A proline in a loop at the end of a β-strand was the most distinctive residue of the site, its ring lying next to a sheet set with valines and glutamates. The target was an ATP synthase F1 complex delta/epsilon subunit N-terminal domain-containing protein from Bacteroidota, and the binder was a helical minibinder of 94 residues. All structures and binding effects here were predicted from modelled interfaces, not measured.

Target: MTVEIVTPEATLLSGEASQVLVPGSKSPFAMRENHQAIVSSLTPGVVKITRPNGEEVRVRISGNSVVEQHANRVVIVAQEAEMAE

Starting binder: GSKVSPKFIKWLEKAIKLLERLSPEDAKDLIILLITSMRRALTGEEDLRKKVDILDEEFKEFFRKAKSEEELKKAFKKFKKEFKELLEIIKKLQ

The two are predicted to dock like this:
């Protein structure tokens, strides 16, 4: 599965992921390989990306944001995003 | 600046196509994101940014007045059409 996090200016992050946990508008949810296709709005918060090797990457998003998963591709479109610890 | 990534433009195209498939609540958030993103992509294009600001005002007025699901669907078709036109302009500026 691939993940991309994009803003109006650039792609902040692009790479392989085994899991992507997002702050969904109703509740947090996780996306994994072969997850059903979804489009959902996100609240401001932290996206947690688990790489295939088990490493975790955290990205703080703010403003209005949306995620789409389709065909083992996760794309997060955020007004603002920055790497987090 | 006025320059946005090719992947962001591709996502905007896809997001515009998805407006009619989202719940009213999710579509509202996507419209706000589209307005904000297109306005940023048009930095330095004063007349076009004014057109986006007018669209933003129409959107806010629509959500204040809408009384039925059918009215919501009709308005989303109008916004989709206007967003498609703006996106084509943004693509030419890149």
């Amino acid at each position: 599965m691939t993940v991309e996090i994009v803003t109006p200016e650039a792609t902040l992050l692009s790479g392989e992921a085994s899991q992507v946990l997002v702050p969904g508008s109703k509740s947090p949810f996780a996306m994994r390989e072969n997850h059903q296709a979804i489009v959902s709005s996100l609240t401001p918060g932290v996206v947690k990306i688990t790489r295939p090797n088990g490493e975790e990457v955290r990205v703080r998003i703010s403003g209005n944001s949306v995620v789409e998963q389709h065909a083992n591709r996760v794309v997060i479109v955020a007004q603002e995003a920055e790497m987090a610890e | 600046g006025s320059k946005v990534s090719p992947k962001f433009i591709k996502w905007l195209e896809k997001a515009i196509k998805l407006l009619e498939r989202l719940s009213p609540e999710d579509a509202k958030d996507l419209i706000i994101l589209l307005i904000t993103s297109m306005r940023r992509a048009l930095t330095g294009e004063e007349d076009l940014r004014k057109k986006v600001d007018i669209l933003d005002e129409e959107f806010k007025e629509f959500f204040r007045k809408a009384k039925s699901e059918e009215e919501l669907k009709k308005a989303f078709k109008k916004f989709k059409k206007e967003f498609k036109e703006l996106l084509e302009i943004i693509k030419k500026l890149q």

Each round edited the parent, meaning the best design so far.

## Round 1: positions 18, 29 and 40

The binder received glutamine in place of Leu18, threonine in place of Asp29 and leucine in place of Arg40. Leu18, in helix 1, had grazed target Glu68. In helix 2, Asp29 had hydrogen-bonded to target Ser41, while Arg40 had formed a salt bridge with target Glu9 and a hydrogen bond to the backbone of target Gln79.

Binding-wise, the variant was predicted to be impaired. It had no reliable pose. Leucine cannot make arginine's polar bonds, a plausible cost, but no edit was isolated.

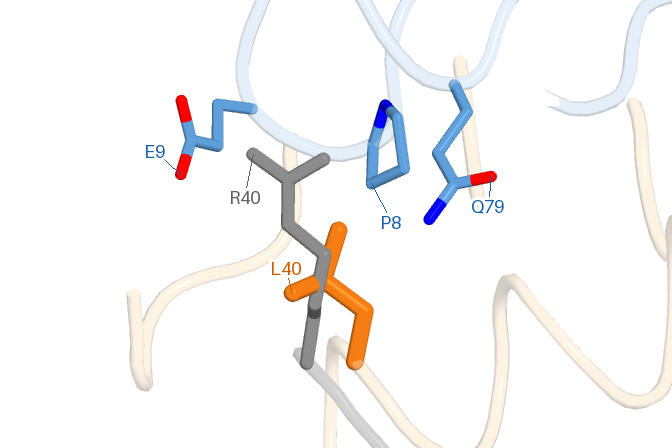
Leucine in place of Arg40 near target Pro8, Glu9 and Gln79, with the old side chain gray, the new one orange and target residues blue. The close-ups each come from a single predicted structure, whose polar contacts are dashed; the text counts only contacts that most of the models share.

## Round 2: positions 3, 22 and 36

Arginine went in place of Lys3, lysine in place of Leu22 and isoleucine in place of Thr36. Lys3 had made no lasting contact, the loop residue Leu22 had rested on target Val39, and Thr36 had brushed target Gln79.

The computed verdict was greatly reduced binding. The complex could not be placed with confidence. A charge beside the nonpolar Val39 was one possible cause among the three edits.

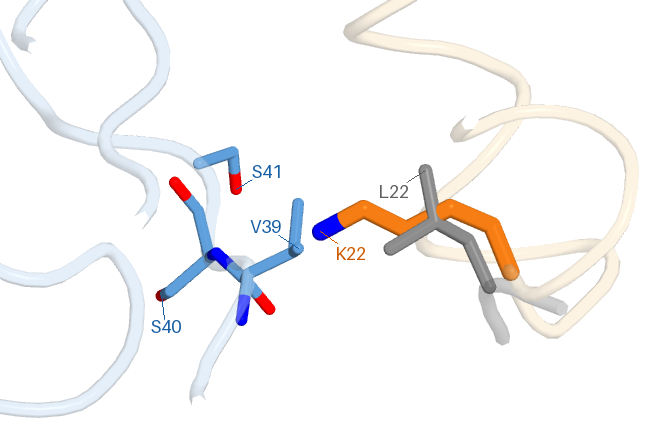
Lysine in place of Leu22, overlaid on the parent's pose, with target Val39, Ser40 and Ser41.

## Round 3: positions 11 and 26

The edits were phenylalanine in place of Trp11 and proline in place of Asp26. Trp11, in helix 1, had leaned on target Val77. Asp26, early in helix 2, had hydrogen-bonded to target Ser41.

The mutant was expected to bind far more avidly than the parent, and replaced it. Phe11 touched target Val6, Thr7, Pro8 and Val77, and Pro26 lay against target Val39 and Ser40. Binder Asp29 also gained a hydrogen bond to target Asn64, and binder Leu33 reached target Ala78. The smaller aromatic ring probably seated better, and proline suits a helix's first turn, but the credit could not be divided.

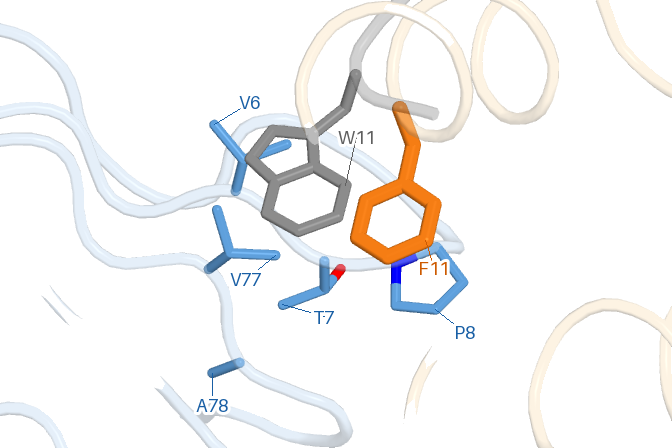
Phenylalanine in place of Trp11, with the old binder overlaid on the new pose, near target Val6, Thr7, Pro8 and Val77.

## Round 4: position 10

Tyrosine went in place of Lys10, a helix 1 residue with no stable target contact.

In the model, the edit seemed to enhance affinity, and the variant became the parent. Tyr10 lay across target Glu4 and Val6 and hydrogen-bonded to Glu4. A ring tipped with a hydroxyl likely suited this half-polar patch, outweighing lost contacts with target Val66 and Gln79.

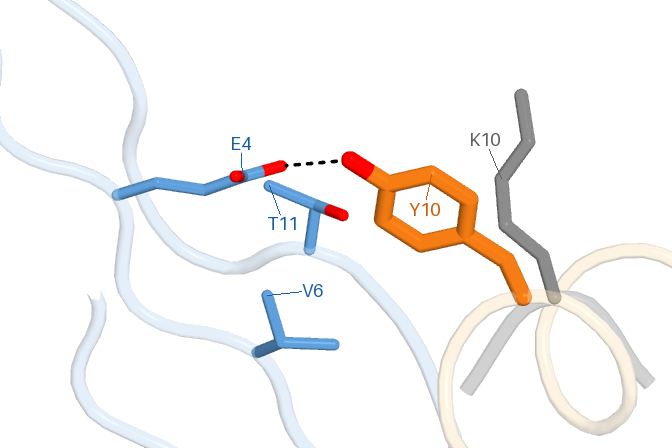
Tyrosine in place of Lys10, with target Glu4, Val6 and Thr11.

## Round 5: position 15

Methionine went in place of Ala15, which had only skimmed target Val77 from helix 1.

Checked in silico, it looked like a large downgrade. Met15 pressed against Val77, but binder Ile32, Leu33 and Ser37 lost contacts with target Asn64, Ala78 and Pro8, respectively. The extra bulk may have pried helix 2 away.

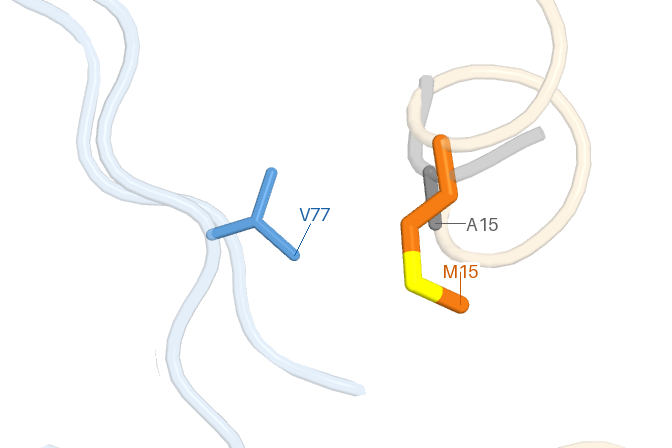
Methionine in place of Ala15, beside target Val77.

## Round 6: position 8

Isoleucine went in place of binder Phe8, which had sat against target Pro8.

Against the target, the variant was predicted to perform worse than the parent. Ile8 still touched the proline, although binder Ser37 no longer did. Aromatic faces stack well on proline rings, which a branched side chain probably could not match.

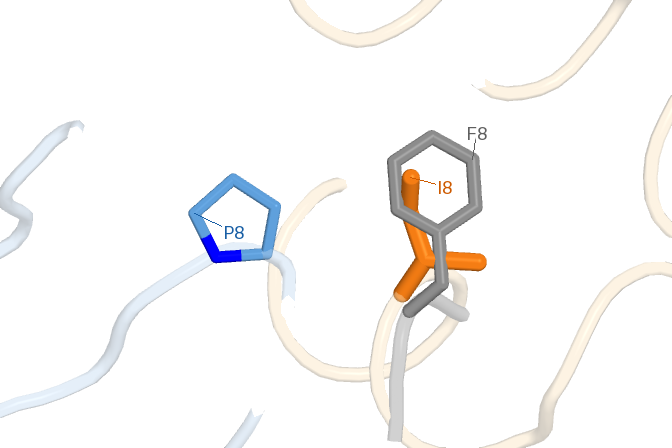
Isoleucine in place of Phe8, beside target Pro8.

## Round 7: position 15

Glutamate went in place of Ala15, the light contact with target Val77.

Binding-wise, the modelled variant was severely impaired. Glu15 came close to target Glu68, the pose shifted, and binder Tyr10 lost its hydrogen bond to target Glu4. Repulsion between like charges probably added to the cost of a larger side chain.

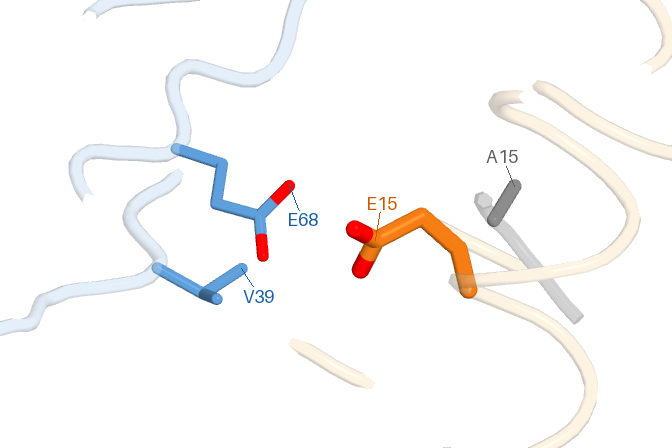
Glutamate in place of Ala15, with the old binder overlaid on the new pose, near target Val39 and Glu68.

## Round 8: positions 14 and 88

The binder took leucine in place of Lys14 and alanine in place of Glu88. Lys14 had formed a salt bridge with target Glu4, while Glu88, in helix 4, had no steady partner on the target.

The predicted verdict was essentially unchanged binding, and the parent stayed. Leu14 settled on target Val6, Val75 and Val77, and Ala88 made no lasting contact. Nonpolar packing apparently made up for the lost salt bridge.

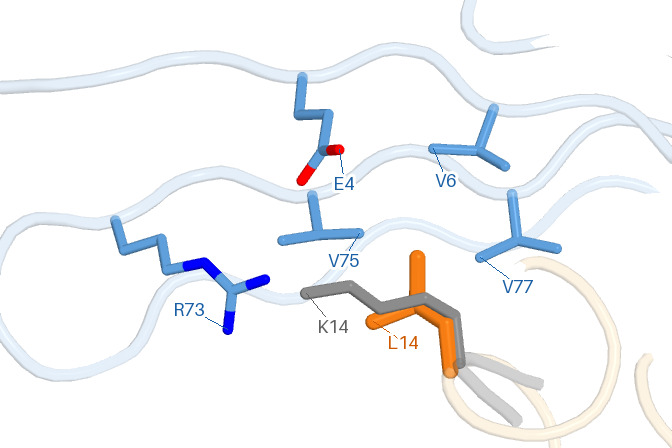
Leucine in place of Lys14, with target Glu4, Val6, Val75 and Val77.

## Round 9: positions 32 and 70

Glutamate went in place of Ile32, which had touched target Asn64, and alanine in place of binder Glu70, a helix 4 residue with no regular contact.

The mutant was expected to bind much as the parent did, and was not kept. Glu32 hydrogen-bonded to Asn64, suggesting that this amide accepted either a polar or a nonpolar neighbour.

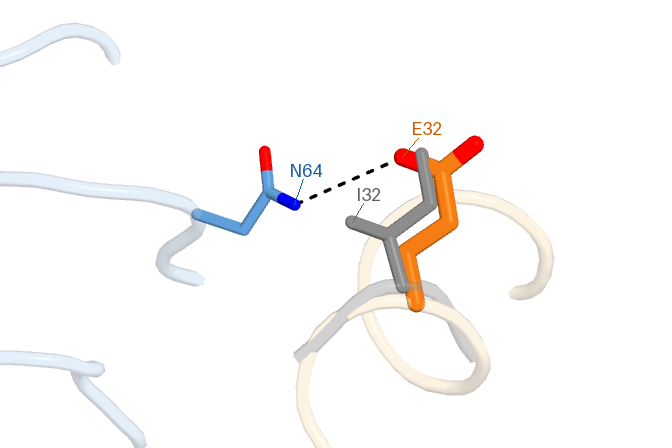
Glutamate in place of Ile32, beside target Asn64.

## Round 10: position 25

Glutamine went in place of Glu25, which had just reached target Lys26 and Ser41 from helix 2.

The edit seemed to leave predicted affinity intact, and the parent stood. Gln25 grazed only Ser41, so the charge probably mattered little.

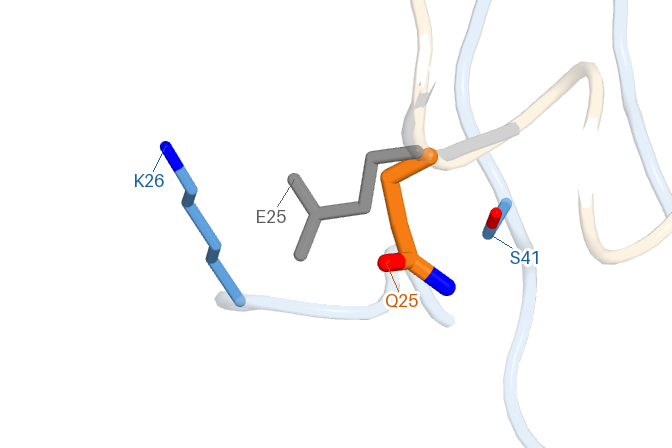
Glutamine in place of Glu25, with target Lys26 and Ser41.

## Round 11: positions 15, 21 and 32

The edits were leucine in place of Ala15, lysine in place of Arg21 and glutamate in place of Ile32. Ala15 had skimmed target Val77, Arg21 had formed a salt bridge with target Glu68, and Ile32 had touched target Asn64.

Checked in silico, the set looked like a steep downgrade. Leu15 met Val77, Lys21 kept the salt bridge and Glu32 only brushed Asn64. Binder Pro26 and Asp29 lost their contacts along target Val39 to Ser41. Bulk at position 15 was the likeliest cause, given rounds 5 and 7, though it was not isolated here.

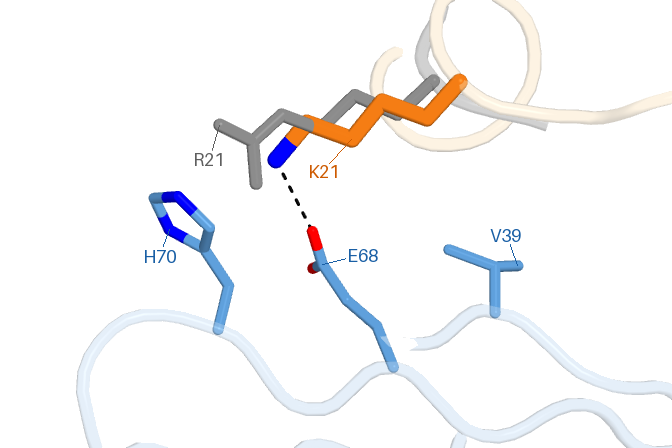
Lysine in place of Arg21, with target Val39, Glu68 and His70.

## Round 12: position 18

Valine went in place of Leu18, which by then lay against target Glu68 and Val77.

Against the target, the modelled variant performed on par with the parent and was not adopted. Val18 touched target Val75 and Val77, and binder Leu30 reached target Val66 and Val77. The shorter side chain apparently preserved enough nonpolar contact.

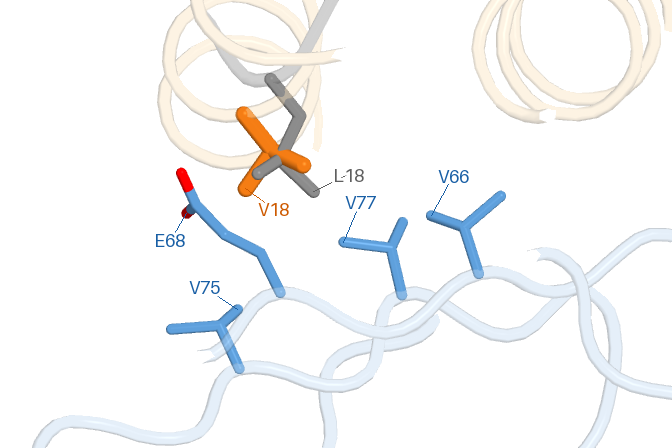
Valine in place of Leu18, with target Val66, Glu68, Val75 and Val77.

## Round 13: position 11

Serine went in place of Phe11, which had spanned target Val6, Thr7, Pro8 and Val77.

Binding-wise, the variant was predicted to be badly impaired. Ser11 reached only Val6, and neighbouring Tyr10 lost its hold on target Glu4. A small polar side chain presumably left this nonpolar patch unfilled.

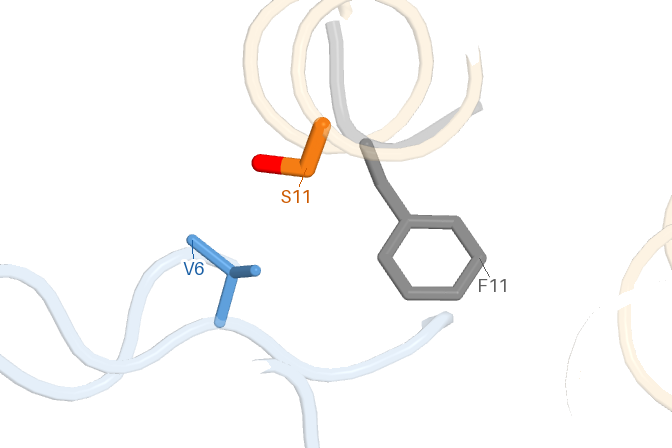
Serine in place of Phe11, with the old binder overlaid on the new pose, near target Val6.

## Round 14: positions 18 and 37

Lysine went in place of Leu18, and valine in place of Ser37. Leu18 had contacted target Glu68 and Val77, and Ser37, in helix 2, had touched target Pro8.

The computed verdict was sharply reduced binding. No dependable pose emerged. Burying a lysine against Val77 may have been costly, but this round could not separate the edits.

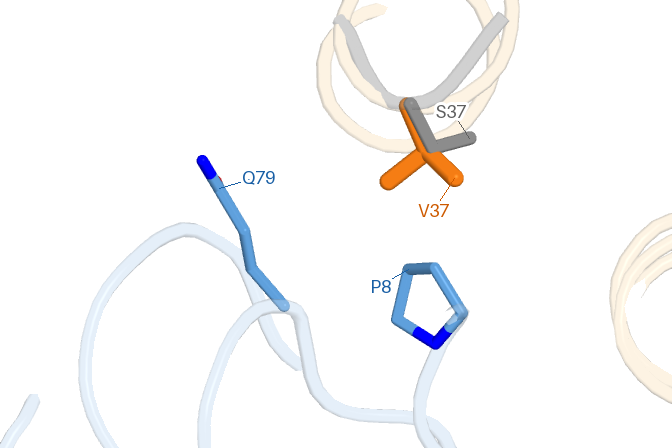
Valine in place of Ser37, overlaid on the parent's pose, with target Pro8 and Gln79.

## Round 15: positions 22, 37 and 88

The binder took alanine in place of Leu22, valine in place of Ser37 and alanine in place of Glu88. Leu22 had rested on target Val39 and Ser37 on target Pro8, while Glu88 had no steady contact.

The mutant was expected to bind more avidly than the parent, and succeeded it. Ala22 and Val37 kept those same partners, and Ala88 stayed out of the interface. Binder Leu30 regained target Val66, while binder Leu33 lost target Ala78. Valine may have suited the proline ring better than serine, though no single edit could be credited. Its presence here pointed to Lys18 as the trouble in round 14.

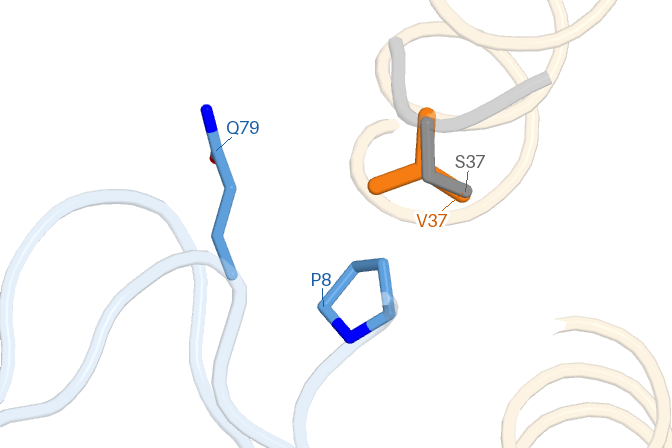
Valine in place of Ser37, with target Pro8 and Gln79.

## Round 16: position 32

Leucine went in place of Ile32, by then only faintly in contact with target Asn64.

The edit seemed to leave modelled affinity intact and was not retained. Leu32 touched Asn64 just as lightly, consistent with a tolerant edge position.

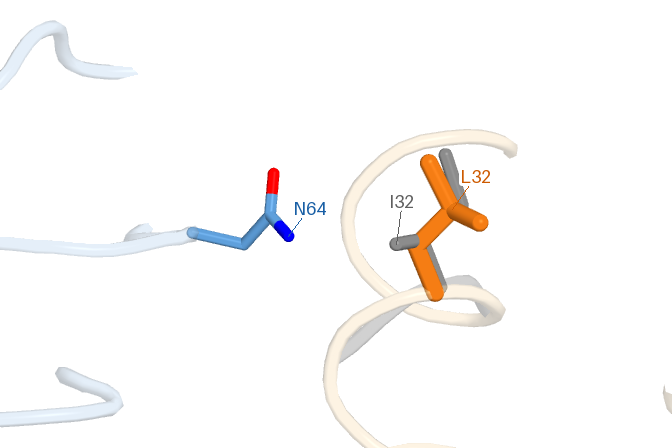
Leucine in place of Ile32, beside target Asn64.

## Round 17: positions 11, 21 and 33

The edits were alanine in place of Phe11, lysine in place of Arg21 and valine in place of Leu33. Phe11 had covered target Val6, Thr7, Pro8 and Val77. Arg21 had paired with target Glu68 and hydrogen-bonded to target His70, and Leu33 had lain against target Asn64 and Gln79.

Checked in silico, the set looked like a major downgrade. Its pose was too uncertain to read contacts from. Losing the ring at position 11 could have sufficed, as in round 13, but the other edits may have contributed.

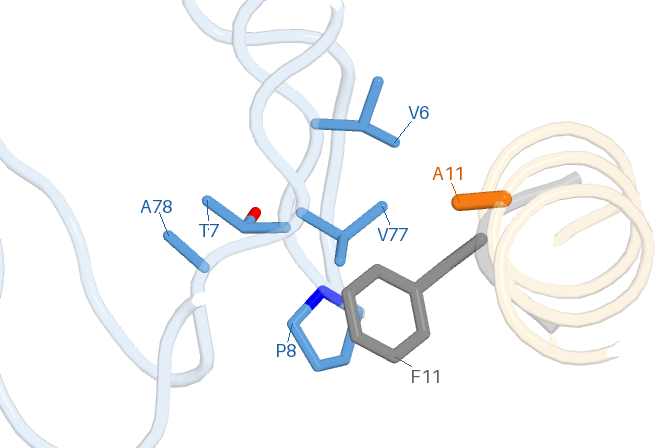
Alanine in place of Phe11, overlaid on the parent's pose, with target Val6, Thr7, Pro8 and Val77.

## What the target wanted

The best design came from round 15, with a confidently modelled interface and far better predicted binding than the start. It carried forward Tyr10, Phe11, Ala22, Pro26, Val37 and Ala88.

Final binder: GSKVSPKFIYFLEKAIKLLERASPEPAKDLIILLITVMRRALTGEEDLRKKVDILDEEFKEFFRKAKSEEELKKAFKKFKKEFKELLAIIKKLQ

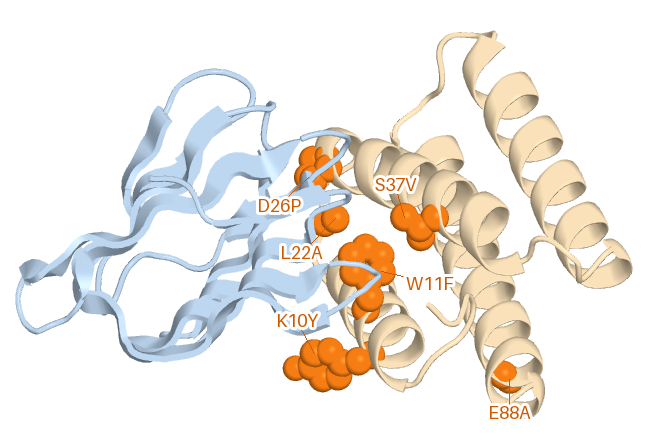
The final complex, with the target pale blue, the binder pale orange and side chains that differ from the start as orange spheres.

The predictions favored three aromatic residues on binder helix 1: Phe8 against target Pro8, Tyr10 bonded to target Glu4, and Phe11 over target Val6, Thr7, Pro8 and Val77. They also favored a small alanine at binder position 15 and a nonpolar leucine or valine at 18, both facing target Val77.

Around that core, the favored design set Ala22 and Pro26 on target Val39, Leu30 on target Val66, Leu33 on target Asn64 and Gln79, and Val37 on target Pro8. Its polar contacts joined binder Arg21 to target Glu68 and His70, binder Asp29 to target Ser41, and binder Arg40 to target Glu80. None of these positions was tested alone. Binder positions 14, 25 and 32 tolerated the substitutions tried.

The predictions argued against removing the ring at binder position 8 or 11, against bulk or negative charge at 15 and, less directly, against lysine at 18 or 22.